The target was a thioesterase from a Marinimicrobia bacterium.

Target sequence: MKSKYSNRNDFDFWSKISTRWIDMDGLRHINHAAYLSYMETARLNFYKDLGYGMHRWDQEISTILVSMKVEYLEQASHPAHFDVGQRISRVGNKSFDILTAIFKEGENALILQAKFIMVTYDYRNNRSIPVPENFQEHCNIS

Starting minibinder: MTRAEILQEIGRHFDEFTAELLEEAGDNPGTYEDTVETEAFRMRFRLLPDGSQRLEVIFLVKAEQ

Structure prediction before any mutation:
């Protein structure tokens, strides 16, 4: 039976993220914006694994976040440790989607799931560019 | 506006919406939603009957990595 919610088998790249005290809001829950930051960190780790790491910031080619959809399913408080799973789920000509899910470390407890739509972009020439070929190779999982 | 500032602004709106709608909903199940549009983004919040929350954002400006 197909679930509408992510499970760990849906993802092929993983980052571990630990919370900090300052990530909590006044209600003693991890702030929603903090989760966005965890997913950004994971996305940069994913790019590094694909060969486009942070040490290449002097490259003229980057990505632009066009839209995101986030489903917050469970709250958490510091201290917490998360497994962040990611997969490229669609590759277009100049855009691609990243599915992301946050689980409690070592558990099937799903904290959130999300989809990010990205555009590959050349800032020097101020234009979108085709998605690199190796991103397409990673799109065939599930 | 920097990418970090945009994300912080989204977070503030989301926290405000969450607090207000959770208080409004109380023990009255249903779907509650609000939208915010700024110069930099359009966002839609939904509080669903099962207590889950959905955030949808469309960026209206280019945000650097």
């Amino acid at each position: 039976m197909k679930s509408k919610y992510s499970n760990r088998n849906d993802f092929d790249f993983w980052s571990k993220i630990s919370t900090r005290w300052i990530d909590m809001d006044g209600l003693r829950h991890i702030n929603h914006a903090a989760y966005l930051s965890y997913m950004e960190t994971a996305r940069l780790n994913f790019y590094k694994d694909l060969g486009y790491g942070m040490h290449r910031w002097d490259q003229e080619i980057s990505t632009i976040l066009v839209s995101m959809k986030v489903e917050y399913l469970e709250q958490a408080s510091h201290p917490a440790h998360f497994d962040v799973g990611q997969r490229i789920s669609r590759v277009g000509n100049k855009s691609f989607d990243i599915l992301t899910a946050i689980f409690k470390e070592g558990e099937n407890a799903l904290i959130l799931q999300a989809k990010f739509i990205m555009v590959t972009y050349d800032y020097r020439n101020n234009r979108s560019i085709p998605v690199p070929e190796n991103f397409q190779e990673h799109c065939n999982i599930s | 506006m920097t990418r970090a500032e945009i994300l912080q602004e989204i977070g503030r709106h989301f926290d405000e919406f969450t607090a207000e709608l959770l208080e409004e909903a109380g023990d009255n199940p249903g779907t509650y939603e609000d939208t915010v549009e700024t110069e930099a983004f359009r966002m839609r919040f939904r509080l669903l009957p099962d207590g889950s929350q959905r955030l949808e954002v469309i960026f209206l400006v280019k945000a650097e990595q």

All structures and binding effects described here are computed predictions, and none was measured in an experiment.

## Trial 1: R54W/L55D

When R54W/L55D was introduced into the binder's third strand, the predicted complex was far weaker. Arg54 had formed a salt bridge with target Glu71, whereas tryptophan simply lay against Glu71 and Lys69. Asp55 kept the backbone hydrogen bond to target Val70 but lost leucine's packing against Val70 and Tyr72. A charge probably suited that hydrophobic patch poorly, although either substitution could have contributed.

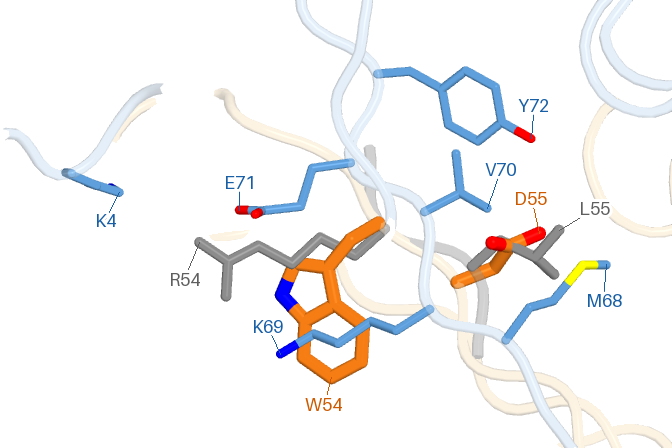
R54W/L55D, with old side chains in gray, new ones in orange, and target residues, including Lys69, Val70, Glu71 and Tyr72, in blue. Each close-up shows one of several predicted models, with close polar atoms joined by dashes; the text goes by what most predictions agree on, which may be fewer bonds.

## Trial 2: E64P

For E64P, the computed verdict was neutral. In the binder's terminal loop, Glu64 had rested against target Tyr123, while proline touched target Arg56 instead. The exchange appeared even, and the starting design remained the running best.

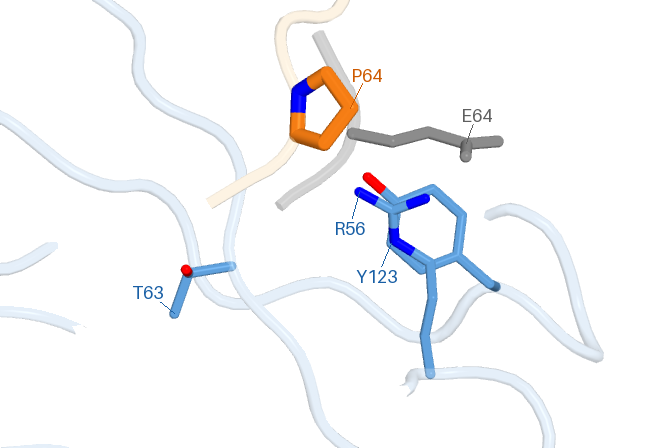
E64P beside target Arg56, Thr63 and Tyr123.

## Trial 3: R3L

R3L put predicted binding far above the running best. Arg3, on the binder's helix, had made a salt bridge with target Glu40. Leucine gave this up and met target Leu65, while binder Leu7 gained contacts with target Leu36, Glu40 and Met68. Closer hydrophobic packing along the helix apparently outweighed the lost charge pair. R3L was carried forward.

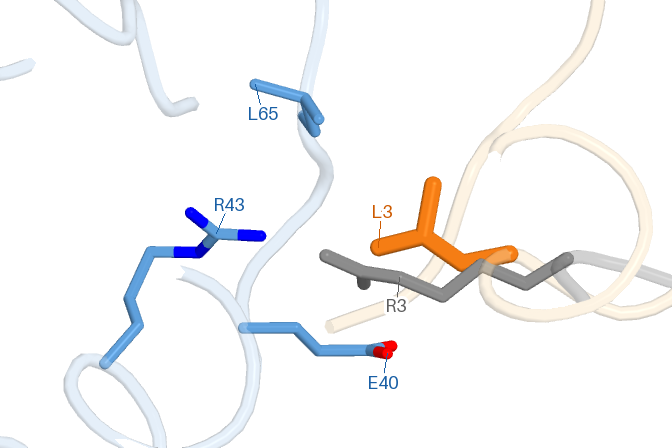
R3L with target Glu40, Arg43 and Leu65.

## Trial 4: L22Y

With L22Y, the modelled complex was about as tight as the running best. Leu22, farther along the binder's helix, had only grazed target Leu27, and the larger tyrosine made fuller contact. That added surface seemed to count for little, and the substitution was dropped.

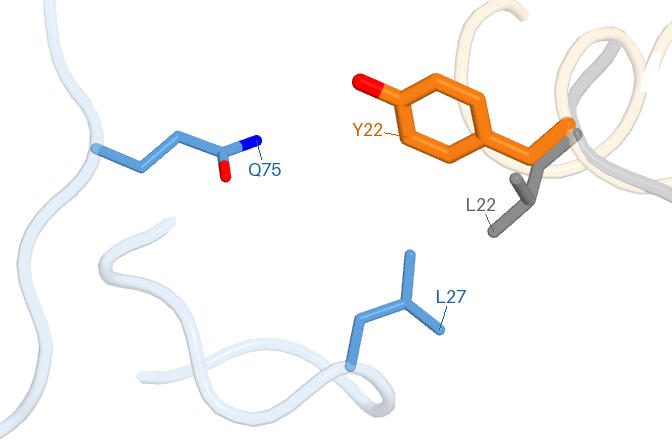
L22Y near target Leu27 and Gln75.

## Trial 5: L55F

The predicted verdict on L55F was a large loss. Leucine had fitted against target Leu36, Val70 and Tyr72, and phenylalanine kept only the latter two. The binder's helix also lost the contact from Leu7 to target Glu40, plus hydrogen bonds from Gln8 to target Ser37 and from Asp15 to the backbone of target His32. The bulky ring may have nudged the helix out of place.

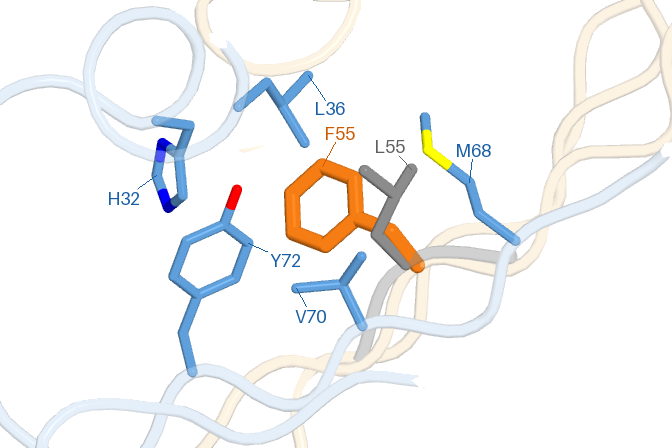
L55F among target Leu36, Met68, Val70 and Tyr72.

## Trial 6: V57M/F59W

V57M/F59W sent predicted binding far below the running best. Binder Val57 and Phe59 had made backbone hydrogen bonds to target Met68 and Val66, respectively, with their side chains covering the target strand from Leu65 to Met68. The variant could not be placed reliably on the target. Crowding by larger side chains was plausible, but there were no new contacts to confirm it.

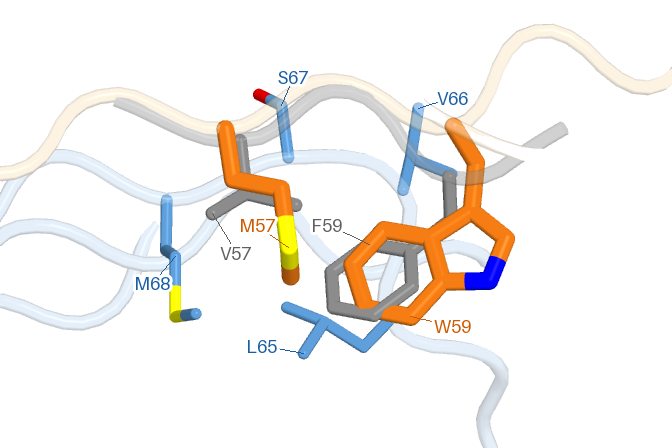
V57M/F59W with target Leu65, Val66, Ser67 and Met68.

## Trial 7: F59Y

Once F59Y was introduced, the complex was predicted to be far weaker. Tyrosine retained the backbone bond to target Val66 but no longer lay against Ser67 or Met68. Binder Leu3 and Leu7 also lost packing, and new hydrogen bonds from binder Asp15 and Gln65 did not make up the difference. The added hydroxyl may have been hard to accommodate in a snug, largely nonpolar site.

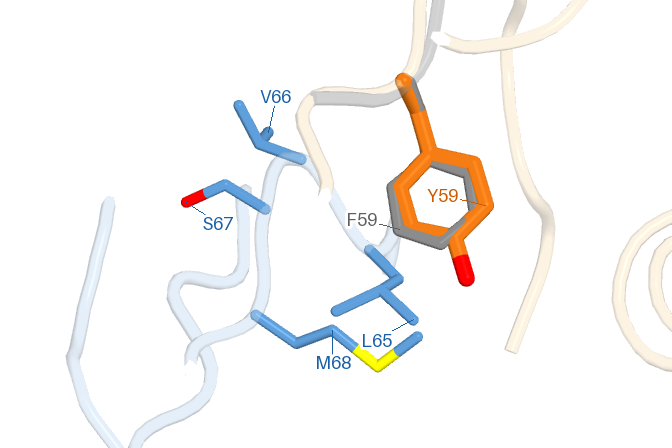
F59Y alongside target Leu65 through Met68.

## Trial 8: V57I/E64V

For V57I/E64V, the computed result was a large loss. Ile57 preserved valine's contacts with target Met68, but binder Leu7 lost touch with Met68 and Glu40. In the running best, binder Glu64 had a salt bridge to target Arg56 and a hydrogen bond to Ser62, and valine kept only the contact with target Tyr123. Extra bulk at 57, lost polar bonds at 64, or both could have been responsible.

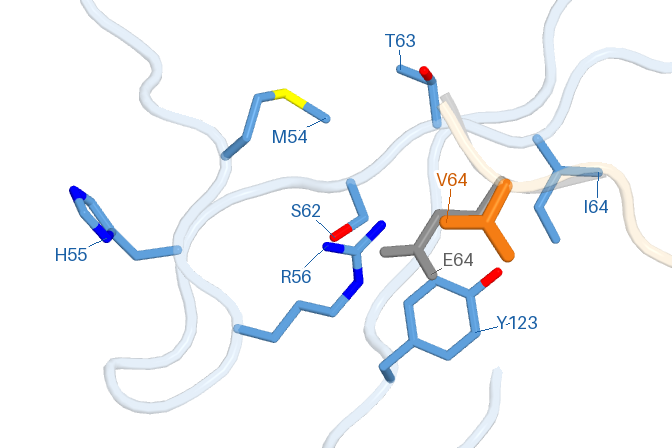
E64V with target Arg56, Ser62 and Tyr123.

## Trial 9: Q53E/K62P

Q53E/K62P lowered predicted binding relative to the running best. On the binder's third strand, Glu53 kept glutamine's hydrogen bonds to target His32 and Tyr72. In the loop, Pro62 still touched target Ile64 but lacked lysine's hydrogen bonds to target Tyr121 and Asn126. Those losses offered one explanation, though the new charge at 53 was not tested separately.

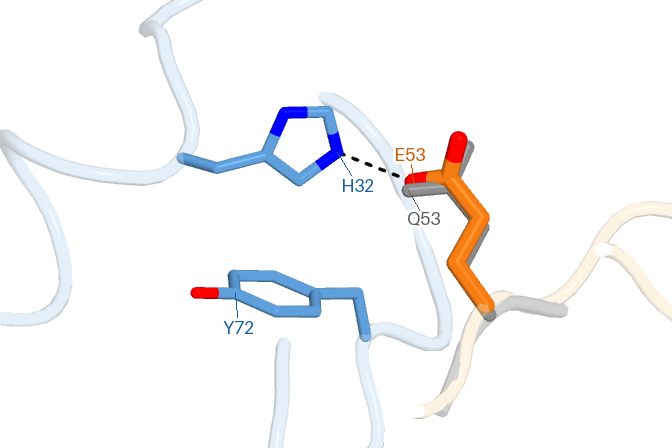
Q53E beside target His32 and Tyr72.

## Trial 10: Q53V

When Q53V was made, the modelled complex was weaker. Valine maintained the backbone bond and packing with target Tyr72, but its side chain could not replace glutamine's hydrogen bond to target His32. Binder Gln8, Ile10 and Asp15 lost contacts too, suggesting that the polar link helped to seat the helix.

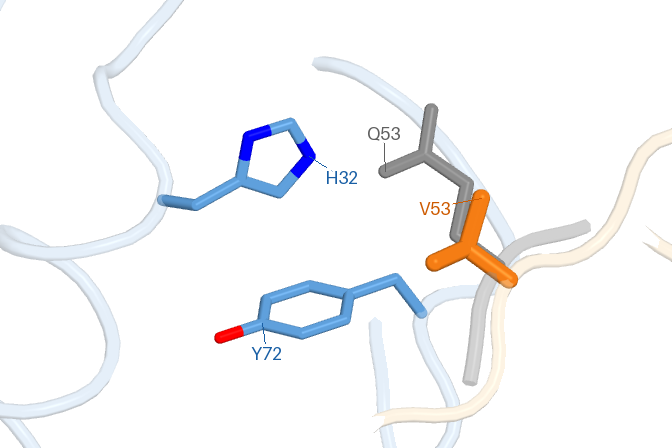
Q53V with target His32 and Tyr72.

## Trial 11: G11A/R54Y

The verdict on G11A/R54Y was a large predicted loss. On the binder's helix, Ala11 pressed against target Ala33, which glycine had only brushed. Tyr54 stayed against target Glu71 without arginine's salt bridge, and binder Leu7, Gln8 and Ile10 lost contacts. The added methyl might have lifted the helix, but its effect could not be separated from the tyrosine's.

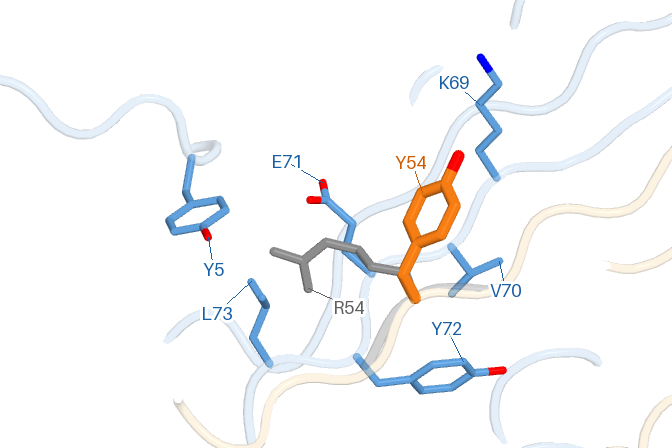
R54Y near target Tyr5, Lys69, Glu71 and Leu73.

## Trial 12: F14A/E64P

F14A/E64P raised predicted binding above the running best. On the binder's helix, Ala14 kept contact with target His32 but lost Tyr72, while binder Phe45 now reached His32. Pro64 stayed against target Tyr123, giving up the bonds to Arg56 and Ser62, and binder Lys62 gained a backbone hydrogen bond to Tyr123. The smaller residue at 14 may have made room for Phe45. E64P alone had been neutral, but in a different background, so the credit remained uncertain. Both substitutions were carried forward.

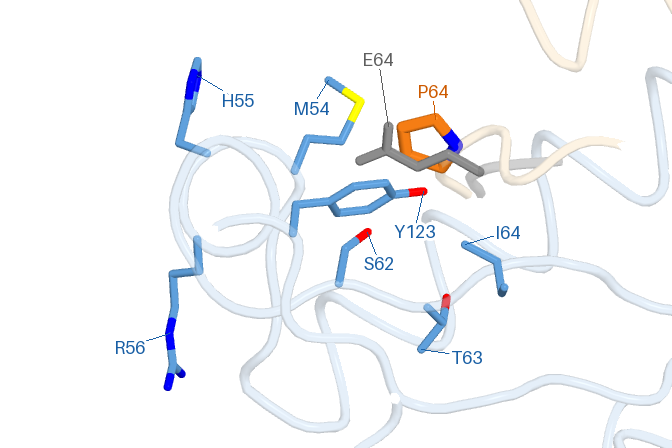
E64P among target Arg56, Ser62, Ile64 and Tyr123.

## Trial 13: V57S

With V57S in place, the predicted complex was far weaker. Valine had met target Met68 through both backbone and side chain, whereas the serine variant yielded no dependable bound structure. Serine is smaller, polar and less inclined to form strands, so it may have undermined both packing and strand pairing.

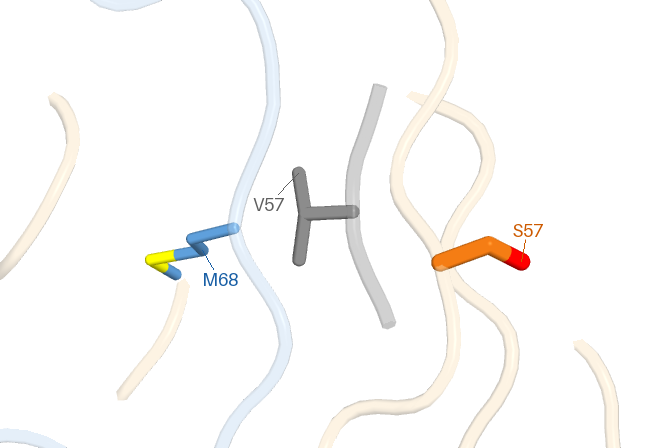
V57S laid onto the earlier design's pose, beside target Met68.

## Trial 14: D34R/R54L

For D34R/R54L, the computed verdict was a gain. Position 34, on the binder's first strand, had no lasting target contact before or after. Leu54 traded the salt bridge with target Glu71 for packing against Lys69 and removed a positive charge near target Lys4. Binder Thr18 also gained a hydrogen bond to target His32. Relief of repulsion may have helped, though an indirect effect of Arg34 could not be excluded. Both substitutions were kept.

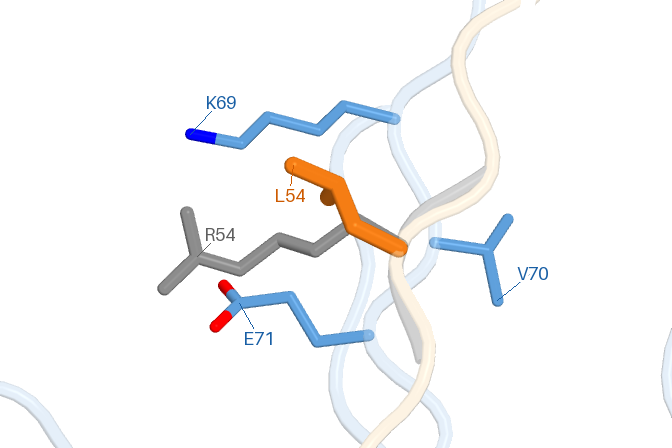
R54L with target Lys69, Val70 and Glu71.

## Trial 15: S52R/L55I

S52R/L55I left predicted binding about level with the running best. On the binder's third strand, Arg52 kept serine's contact with target Leu73 and added a hydrogen bond to Tyr5 and a salt bridge to Glu71, but approached the positive target Lys4. Ile55 lost packing against target Leu36 and Val70, and binder Thr18 and Phe45 let go of target His32. Gains and losses may have cancelled, and neither substitution was kept.

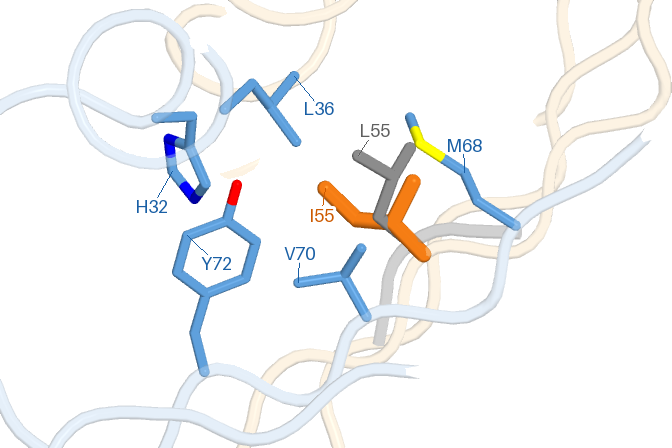
L55I among target His32, Leu36, Val70 and Tyr72.

## Trial 16: A4Y

When A4Y was introduced, the modelled complex was essentially no tighter or weaker. Alanine, early in the binder's helix, had skimmed target Glu40, and tyrosine only skimmed Glu40 and Ser37. Although binder Ile10 gained contact with target Leu36, position 4 seemed peripheral, and alanine stayed.

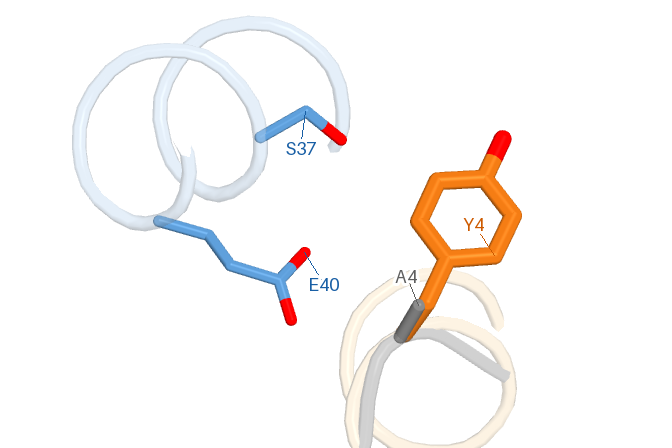
A4Y near target Ser37 and Glu40.

## What the predictions favored

The best design overall carried R3L/F14A/D34R/R54L/E64P and was predicted to bind far better than the start, in a confidently modelled complex.

Final sequence: MTLAEILQEIGRHADEFTAELLEEAGDNPGTYERTVETEAFRMRFRLLPDGSQLLEVIFLVKAPQ

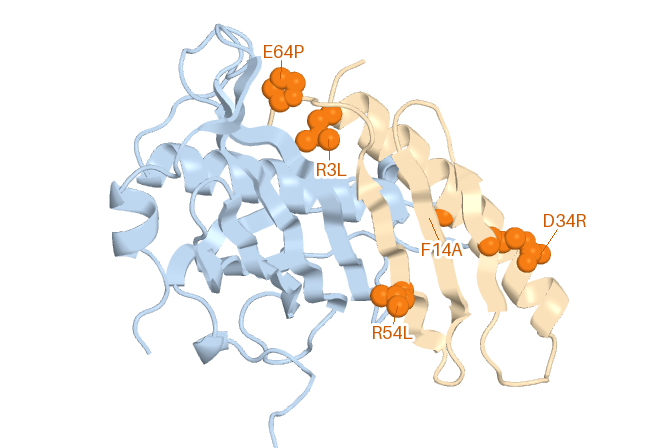
The whole final complex, with the target in pale blue, the binder in pale orange, and side chains that differ from the start as orange spheres.

The predictions favored a binder strand whose backbone paired with target Val66, Met68, Val70 and Tyr72. Along it, they preferred closely fitting hydrophobic side chains at binder Leu55, Val57 and Phe59, and a hydrogen bond from Gln53 to target His32. Leucine was accepted at binder position 54, whereas aromatic residues there appeared only in losing pairs.

On the binder's helix, the models favored Leu3, Leu7 and Ile10 against the target patch around Leu36, Leu65 and Met68. In the best design, target His32 was surrounded by the binder's small Ala14, polar Asp15 and Thr18, and aromatic Phe45. In the binder's tail, Lys62 and Pro64 engaged target Tyr123, and Gln65 hydrogen-bonded to target Glu40 and Arg43.

The predictions argued against adding bulk or polarity at binder positions 55, 57 and 59, or removing the polar side chain at 53. Tyrosines at the rim brought no clear benefit, and salt bridges were not always worth preserving: every improved variant gave one up.